Scientist: The target is an HTH cro/C1-type domain-containing protein: MTEKDDVRLIEPSHPGGFVKQEILAPHGLSVTEAADVLGVTRPALSALLNERAHLSPDMALRLEMAFGVSMETLMRMQNDYDISLARKRASRIRVRPYQGKPVDPLDPIARTGR

The starting binder is a nanobody: EVQVVESGGGLVQPGGSLRLSCAASGFSFEDDGISVGWYRQAPGNQHERVAIITNGGKAVYPDSVKGRFTISRDNAKNTGYLQMNSLKSEDTAVYYCAAIRILIPIGTYWGQGTQVTVSS

Which site are we looking at?

Colleague: Target helices contribute E22, I23, P26, H27, E33, V37, M65, A66 and F67, and loops add G28, L29, G68 and V69. Numbering is sequential along each chain, without antibody conventions. All structures and binding effects here are computed, not measured.

Scientist: What's the likely effect of K58I with I100E in the binder?

Colleague: Likely a loss in binding. CDR2 loses a positive charge and CDR3 gains a negative one. Neither the start nor this variant has a reliable pose, so contacts cannot explain it. The start remains the reference, our best design so far.

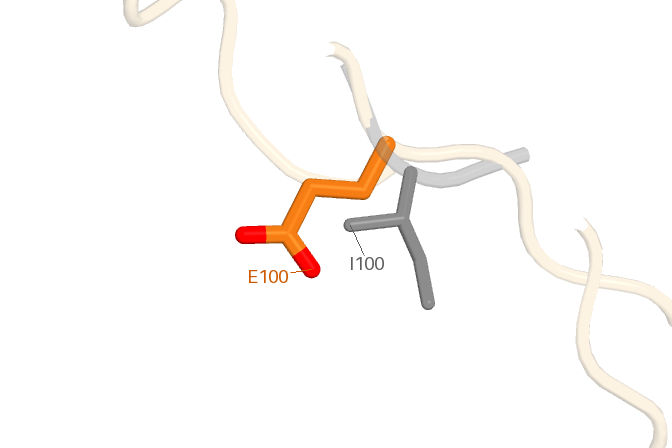
I100E, with the old binder laid onto the new pose and no target residue close enough to draw; close-ups show old side chains gray, new ones orange and target residues blue. These views use one predicted model apiece and draw its polar contacts as dashes; the text follows the consensus of the predictions, so the two can differ.

Scientist: If we introduced I100E alone, should we expect improvement?

Colleague: No, expect a decline. This round shows that glutamate is unfavorable even without K58I. Position 100 may prefer a nonpolar side chain, though the poses remain uncertain.

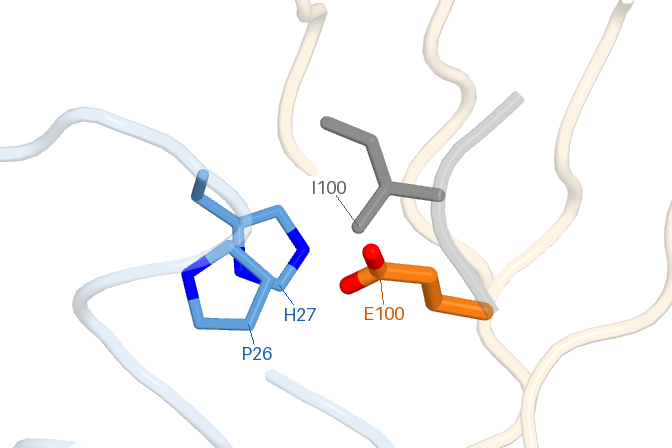
I100E with target P26 and H27.

Scientist: Does G56Y with L103V leave binding intact?

Colleague: No, it impairs predicted binding. CDR2 gains a ring where it had no side chain, and a CDR3 leucine shortens. Neither substitution is isolated, and there is no dependable pose to interpret.

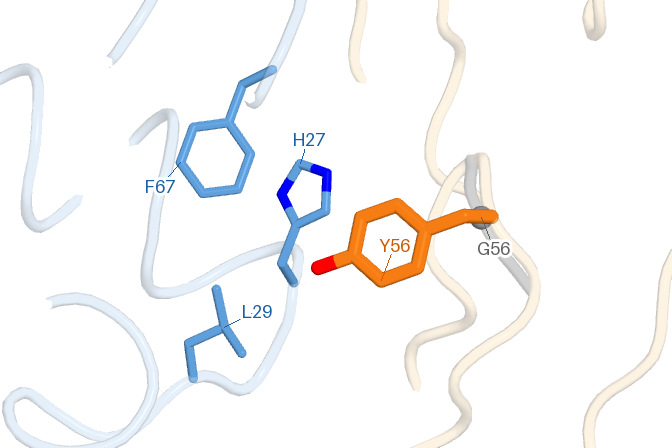
G56Y with target H27, L29 and F67.

Scientist: Is the N55Y variant predicted to be the better binder?

Colleague: Yes, predicted better, and it becomes the reference. The complex now has a well-defined pose, with Y55 in CDR2 lying against target A66, F67 and G68 and making a backbone-to-backbone hydrogen bond with A66. The ring plausibly covers this nonpolar patch better than a small, polar asparagine.

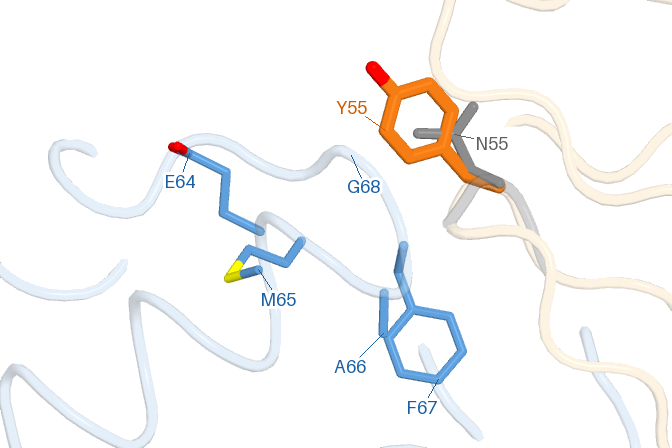
N55Y with target A66, F67 and G68.

Scientist: What's the likely effect of I106L?

Colleague: Likely a large loss in binding. I106 in CDR3 only grazes target E22, yet its isomer leucine leaves the pose uncertain. So slight a contact doesn't explain the drop.

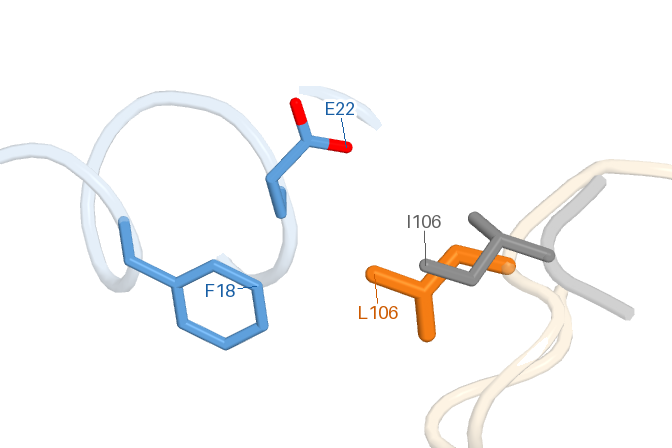
I106L with target F18 and E22.

Scientist: If we introduced G56K, should we expect improvement?

Colleague: No, expect a steep decline. The backbone of G56 in CDR2 hydrogen-bonds to that of target A66, and with lysine no reliable pose emerges. That close approach may need glycine's small size or its unusual backbone angles.

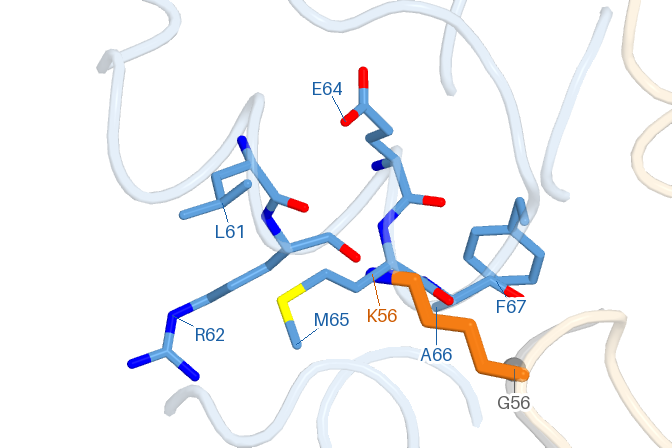
G56K with target M65, A66 and F67.

Scientist: Does I34M leave binding intact?

Colleague: No, it severely impairs predicted binding, and the pose becomes doubtful. I34 in CDR1 has no consistent target contact, so the interface offers no explanation. It may support the loop from within.

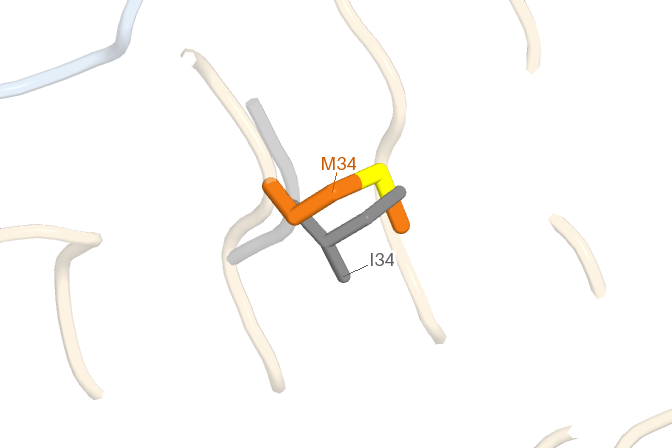
I34M, with no target residue close enough to draw.

Scientist: Is Y55V predicted to be the better binder?

Colleague: No, predicted worse. Valine keeps the backbone bond to target A66 and still touches F67, but loses the packing against A66 and G68. That suggests tyrosine's breadth matters.

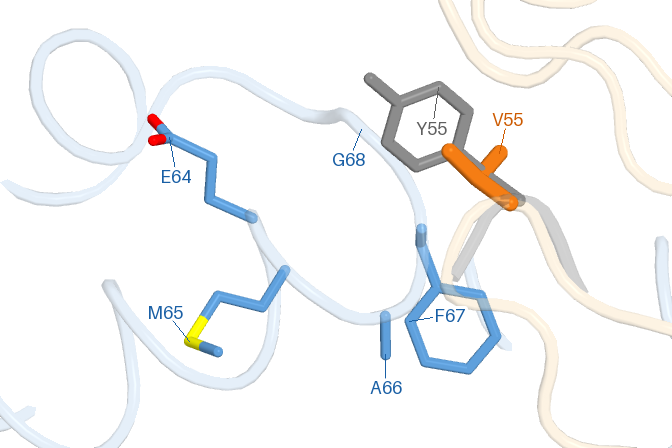
Y55V with target A66, F67 and G68.

Scientist: What's the likely effect of K58I with I106P?

Colleague: Likely a gain in binding, and both join N55Y in the reference. In CDR2, I58 gives up lysine's salt bridge to target D36, keeps contact with V37 and adds A66. In CDR3, P106 loses the glancing contact with target E22. Binder T54 also stops packing against target V37, and binder Y55 against A66. A better nonpolar fit at 58 or a stiffer CDR3 could outweigh those losses, but this round cannot separate them.

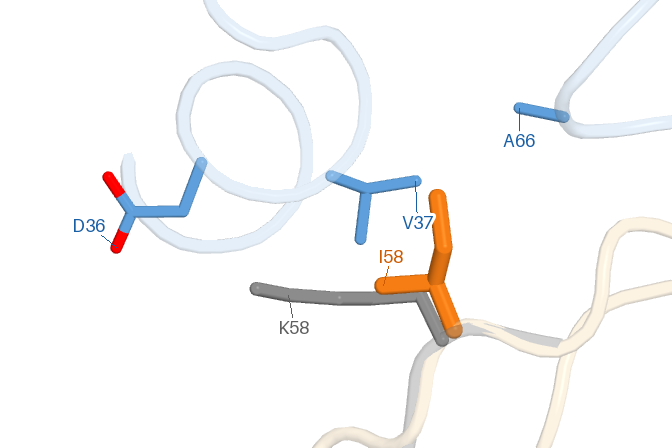
K58I with target D36, V37 and A66.

Scientist: If we introduced I52W and I102L, should we expect improvement?

Colleague: No, expect a large decline. I52 in CDR2 rests on target H27, while I102 in CDR3 spans I23, P26, H27, F67 and V69. The variant has no trustworthy pose. Tryptophan might crowd H27, but this pair alone cannot assign blame.

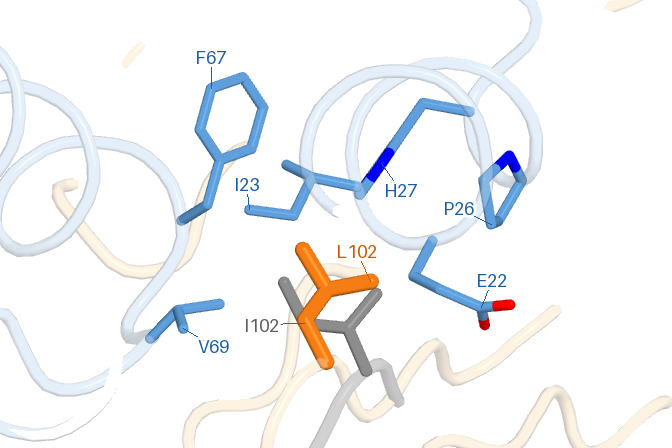
I102L with target I23, P26, H27, F67 and V69.

Scientist: Does G33F leave binding intact?

Colleague: No, predicted binding falls sharply. G33 in CDR1 just brushes target F67, whereas phenylalanine lies against G68. The contacts don't account for the loss, and added packing evidently guarantees nothing.

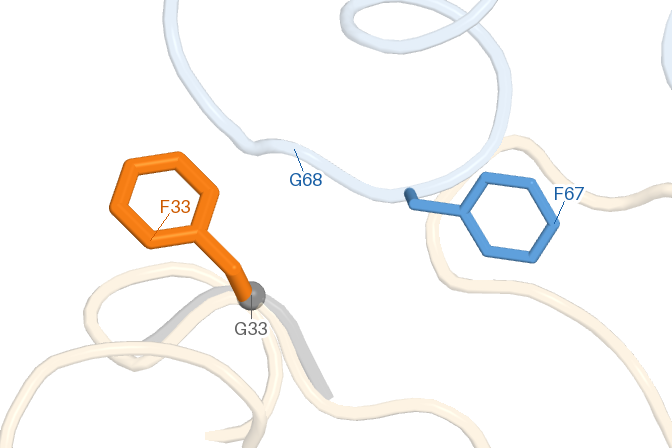
G33F with target F67 and G68.

Scientist: Is T54F with I102F predicted to be the better binder?

Colleague: No, predicted far worse, with an unresolved pose. T54 in CDR2 hydrogen-bonds to the target A66 backbone and touches F67, and phenylalanine has no hydroxyl to offer. At 102, a ring may be too bulky for the patch around target I23 and V69. Either could be responsible.

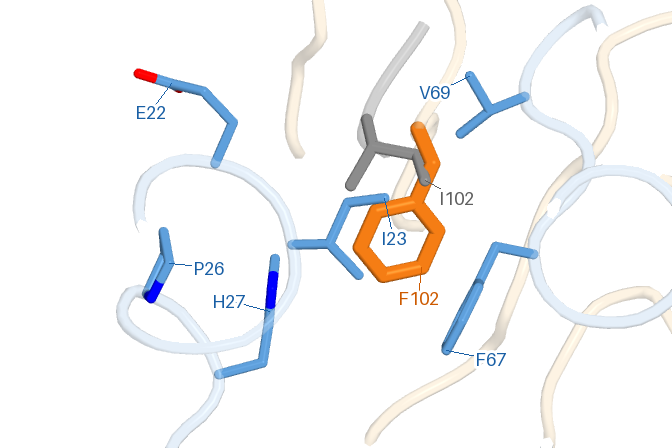
I102F with target I23, P26, H27, F67 and V69.

Scientist: What's the likely effect of G56S?

Colleague: Likely a large loss in binding. Even a small serine unsettles the pose in which G56 bonds to target A66. Alongside G56K, this suggests the position needs glycine itself.

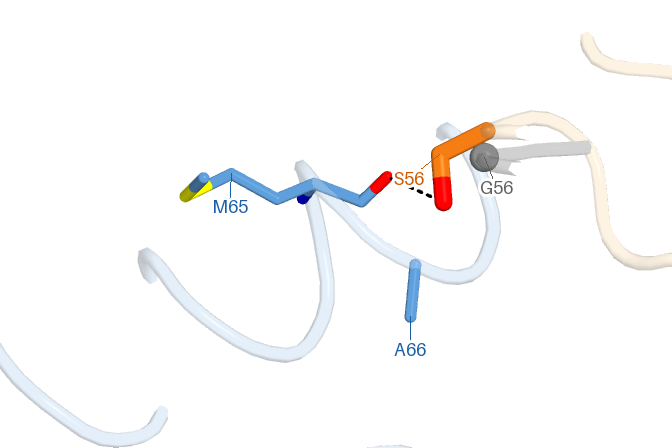
G56S with target M65 and A66.

Scientist: If we introduced S35L, should we expect improvement?

Colleague: No, expect a steep decline. S35 in CDR1 sits against target H27 and hydrogen-bonds to it. Leucine is larger and lacks the hydroxyl, which may be why the variant cannot be placed reliably.

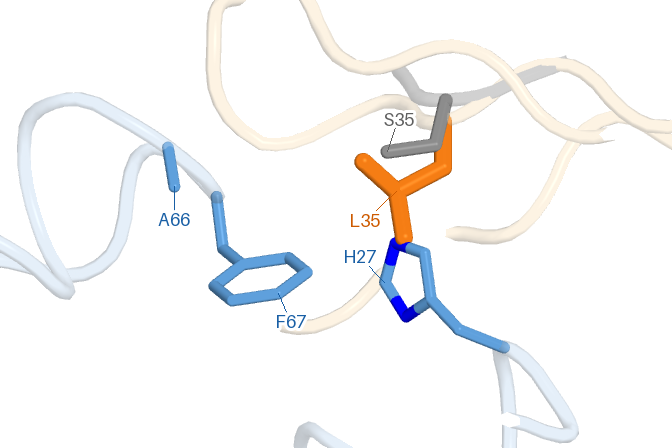
S35L with target H27, A66 and F67.

Scientist: Does G33K leave binding intact?

Colleague: Yes, and it improves predicted binding, so it enters the reference. K33 reaches target G68, replacing glycine's faint touch on F67, while binder Y55 loses its backbone bond to A66. Phenylalanine also reaches G68, so that contact can't explain the gain. Perhaps a flexible, charged chain suits this spot better than a rigid ring, though no salt bridge appears.

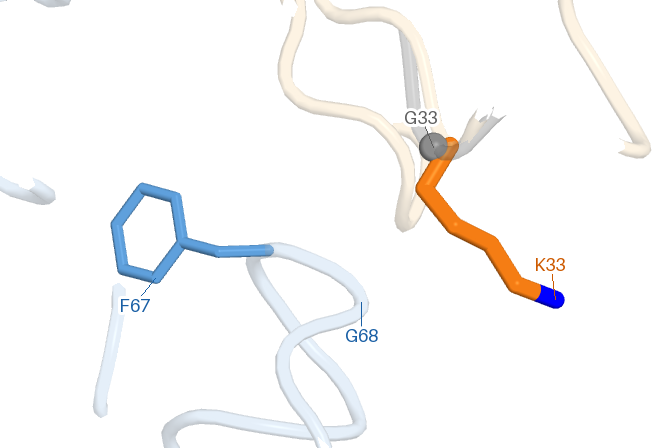
G33K with target F67 and G68.

Scientist: Is Y55T with I58P predicted to be the better binder?

Colleague: No, predicted worse. T55 hydrogen-bonds to the backbones of target A66 and F67 and still touches F67, but loses G68. P58 keeps target V37 but loses A66. The extra bonds apparently don't offset reduced packing or proline's constraint on CDR2, though each substitution's share is unknown.

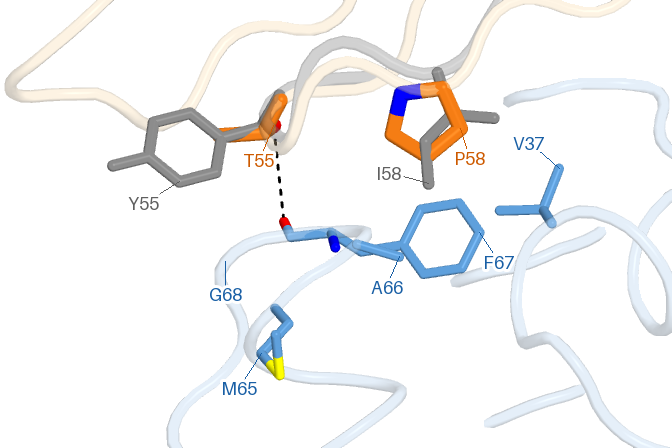
Y55T and I58P with target V37, A66, F67 and G68.

Scientist: What's the likely effect of I102L alone?

Colleague: Likely no real change, so the reference keeps isoleucine. Leucine, similarly sized and nonpolar, retains target I23, H27 and V69 and adds P26. This points toward I52W as the trouble in the earlier pair, although that round lacks K33.

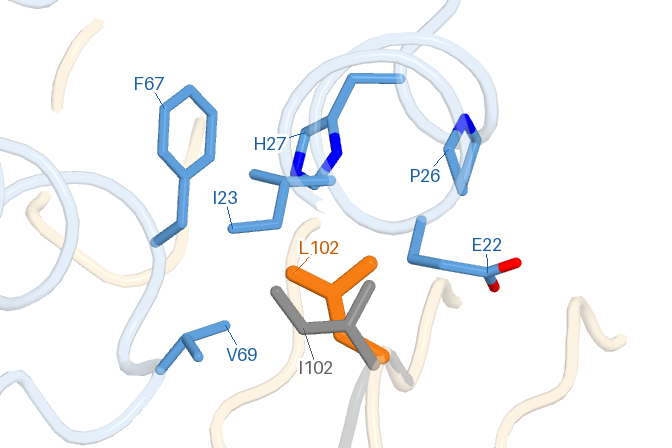
I102L with target I23, P26, H27 and V69.

Scientist: If we introduced V60D and I102M, should we expect improvement?

Colleague: No, expect a large decline, with no dependable pose. V60 in CDR2 lies against target L29 and E33, where aspartate could be repelled by the glutamate. Methionine might also fit less snugly than a branched residue at 102. Their effects aren't separated.

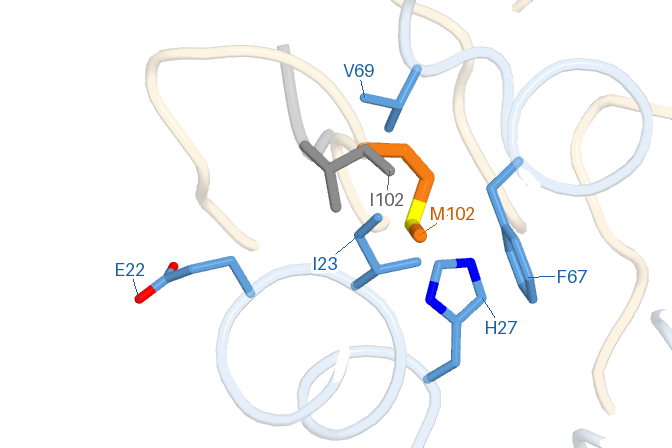
I102M with target I23, H27 and V69.

Scientist: Does S35Q with I100L leave binding intact?

Colleague: No, it greatly impairs predicted binding and leaves the pose uncertain. Binder S35 and I100 both meet target H27, and I100 also touches P26. A longer polar chain or different branching could disturb that shared fit.

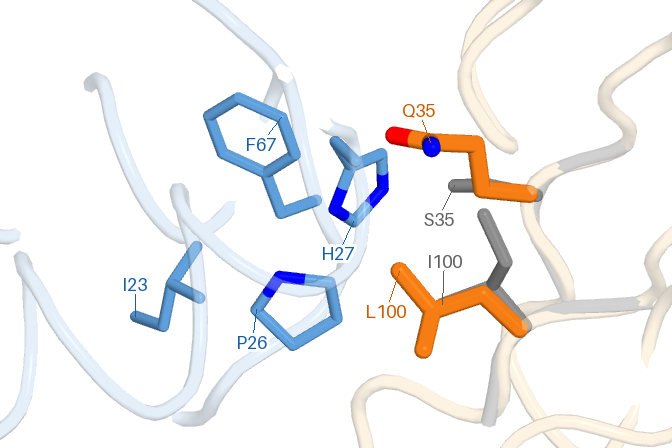
S35Q and I100L with target I23, P26, H27 and F67.

Scientist: Which design comes out best overall?

Colleague: The one carrying G33K, N55Y, K58I and I106P. It has a confidently modelled interface and is predicted to bind far better than the start: EVQVVESGGGLVQPGGSLRLSCAASGFSFEDDKISVGWYRQAPGNQHERVAIITYGGIAVYPDSVKGRFTISRDNAKNTGYLQMNSLKSEDTAVYYCAAIRILIPPGTYWGQGTQVTVSS

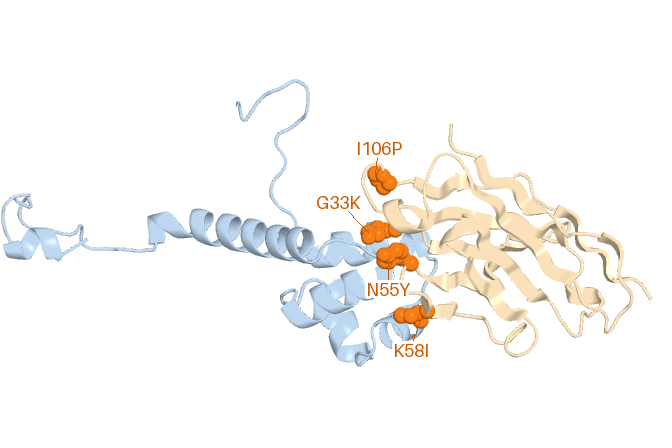
The final complex, with the target pale blue, the binder pale orange and side chains that differ from the start as orange spheres.

Scientist: So what does this target want from a binder?

Colleague: The predictions favor closely fitted, mostly nonpolar contacts in two areas. Around target H27, they favor a small hydrogen-bonding serine at binder position 35, with aliphatic I52, I100 and I102. Leucine serves comparably at 102, and binder L103 joins that position against target V69.

Along target A66 to G68, they favor a CDR2 with threonine's hydroxyl at 54, a broad tyrosine at 55 and glycine at 56, plus lysine at CDR1 position 33. Binder I58 covers target V37 and A66, though its gain is seen only together with P106. Binder V60 meets target L29 and E33, and framework R49, never varied, makes a salt bridge to E33 and a hydrogen bond to the G28 backbone.

The predictions argue against replacing G56, shrinking Y55, or introducing G33F, I34M, S35L, I100E or I106L. Aromatics at 52, 54 or 102, aspartate at 60 and proline at 58 also look risky, but that evidence comes only from paired substitutions.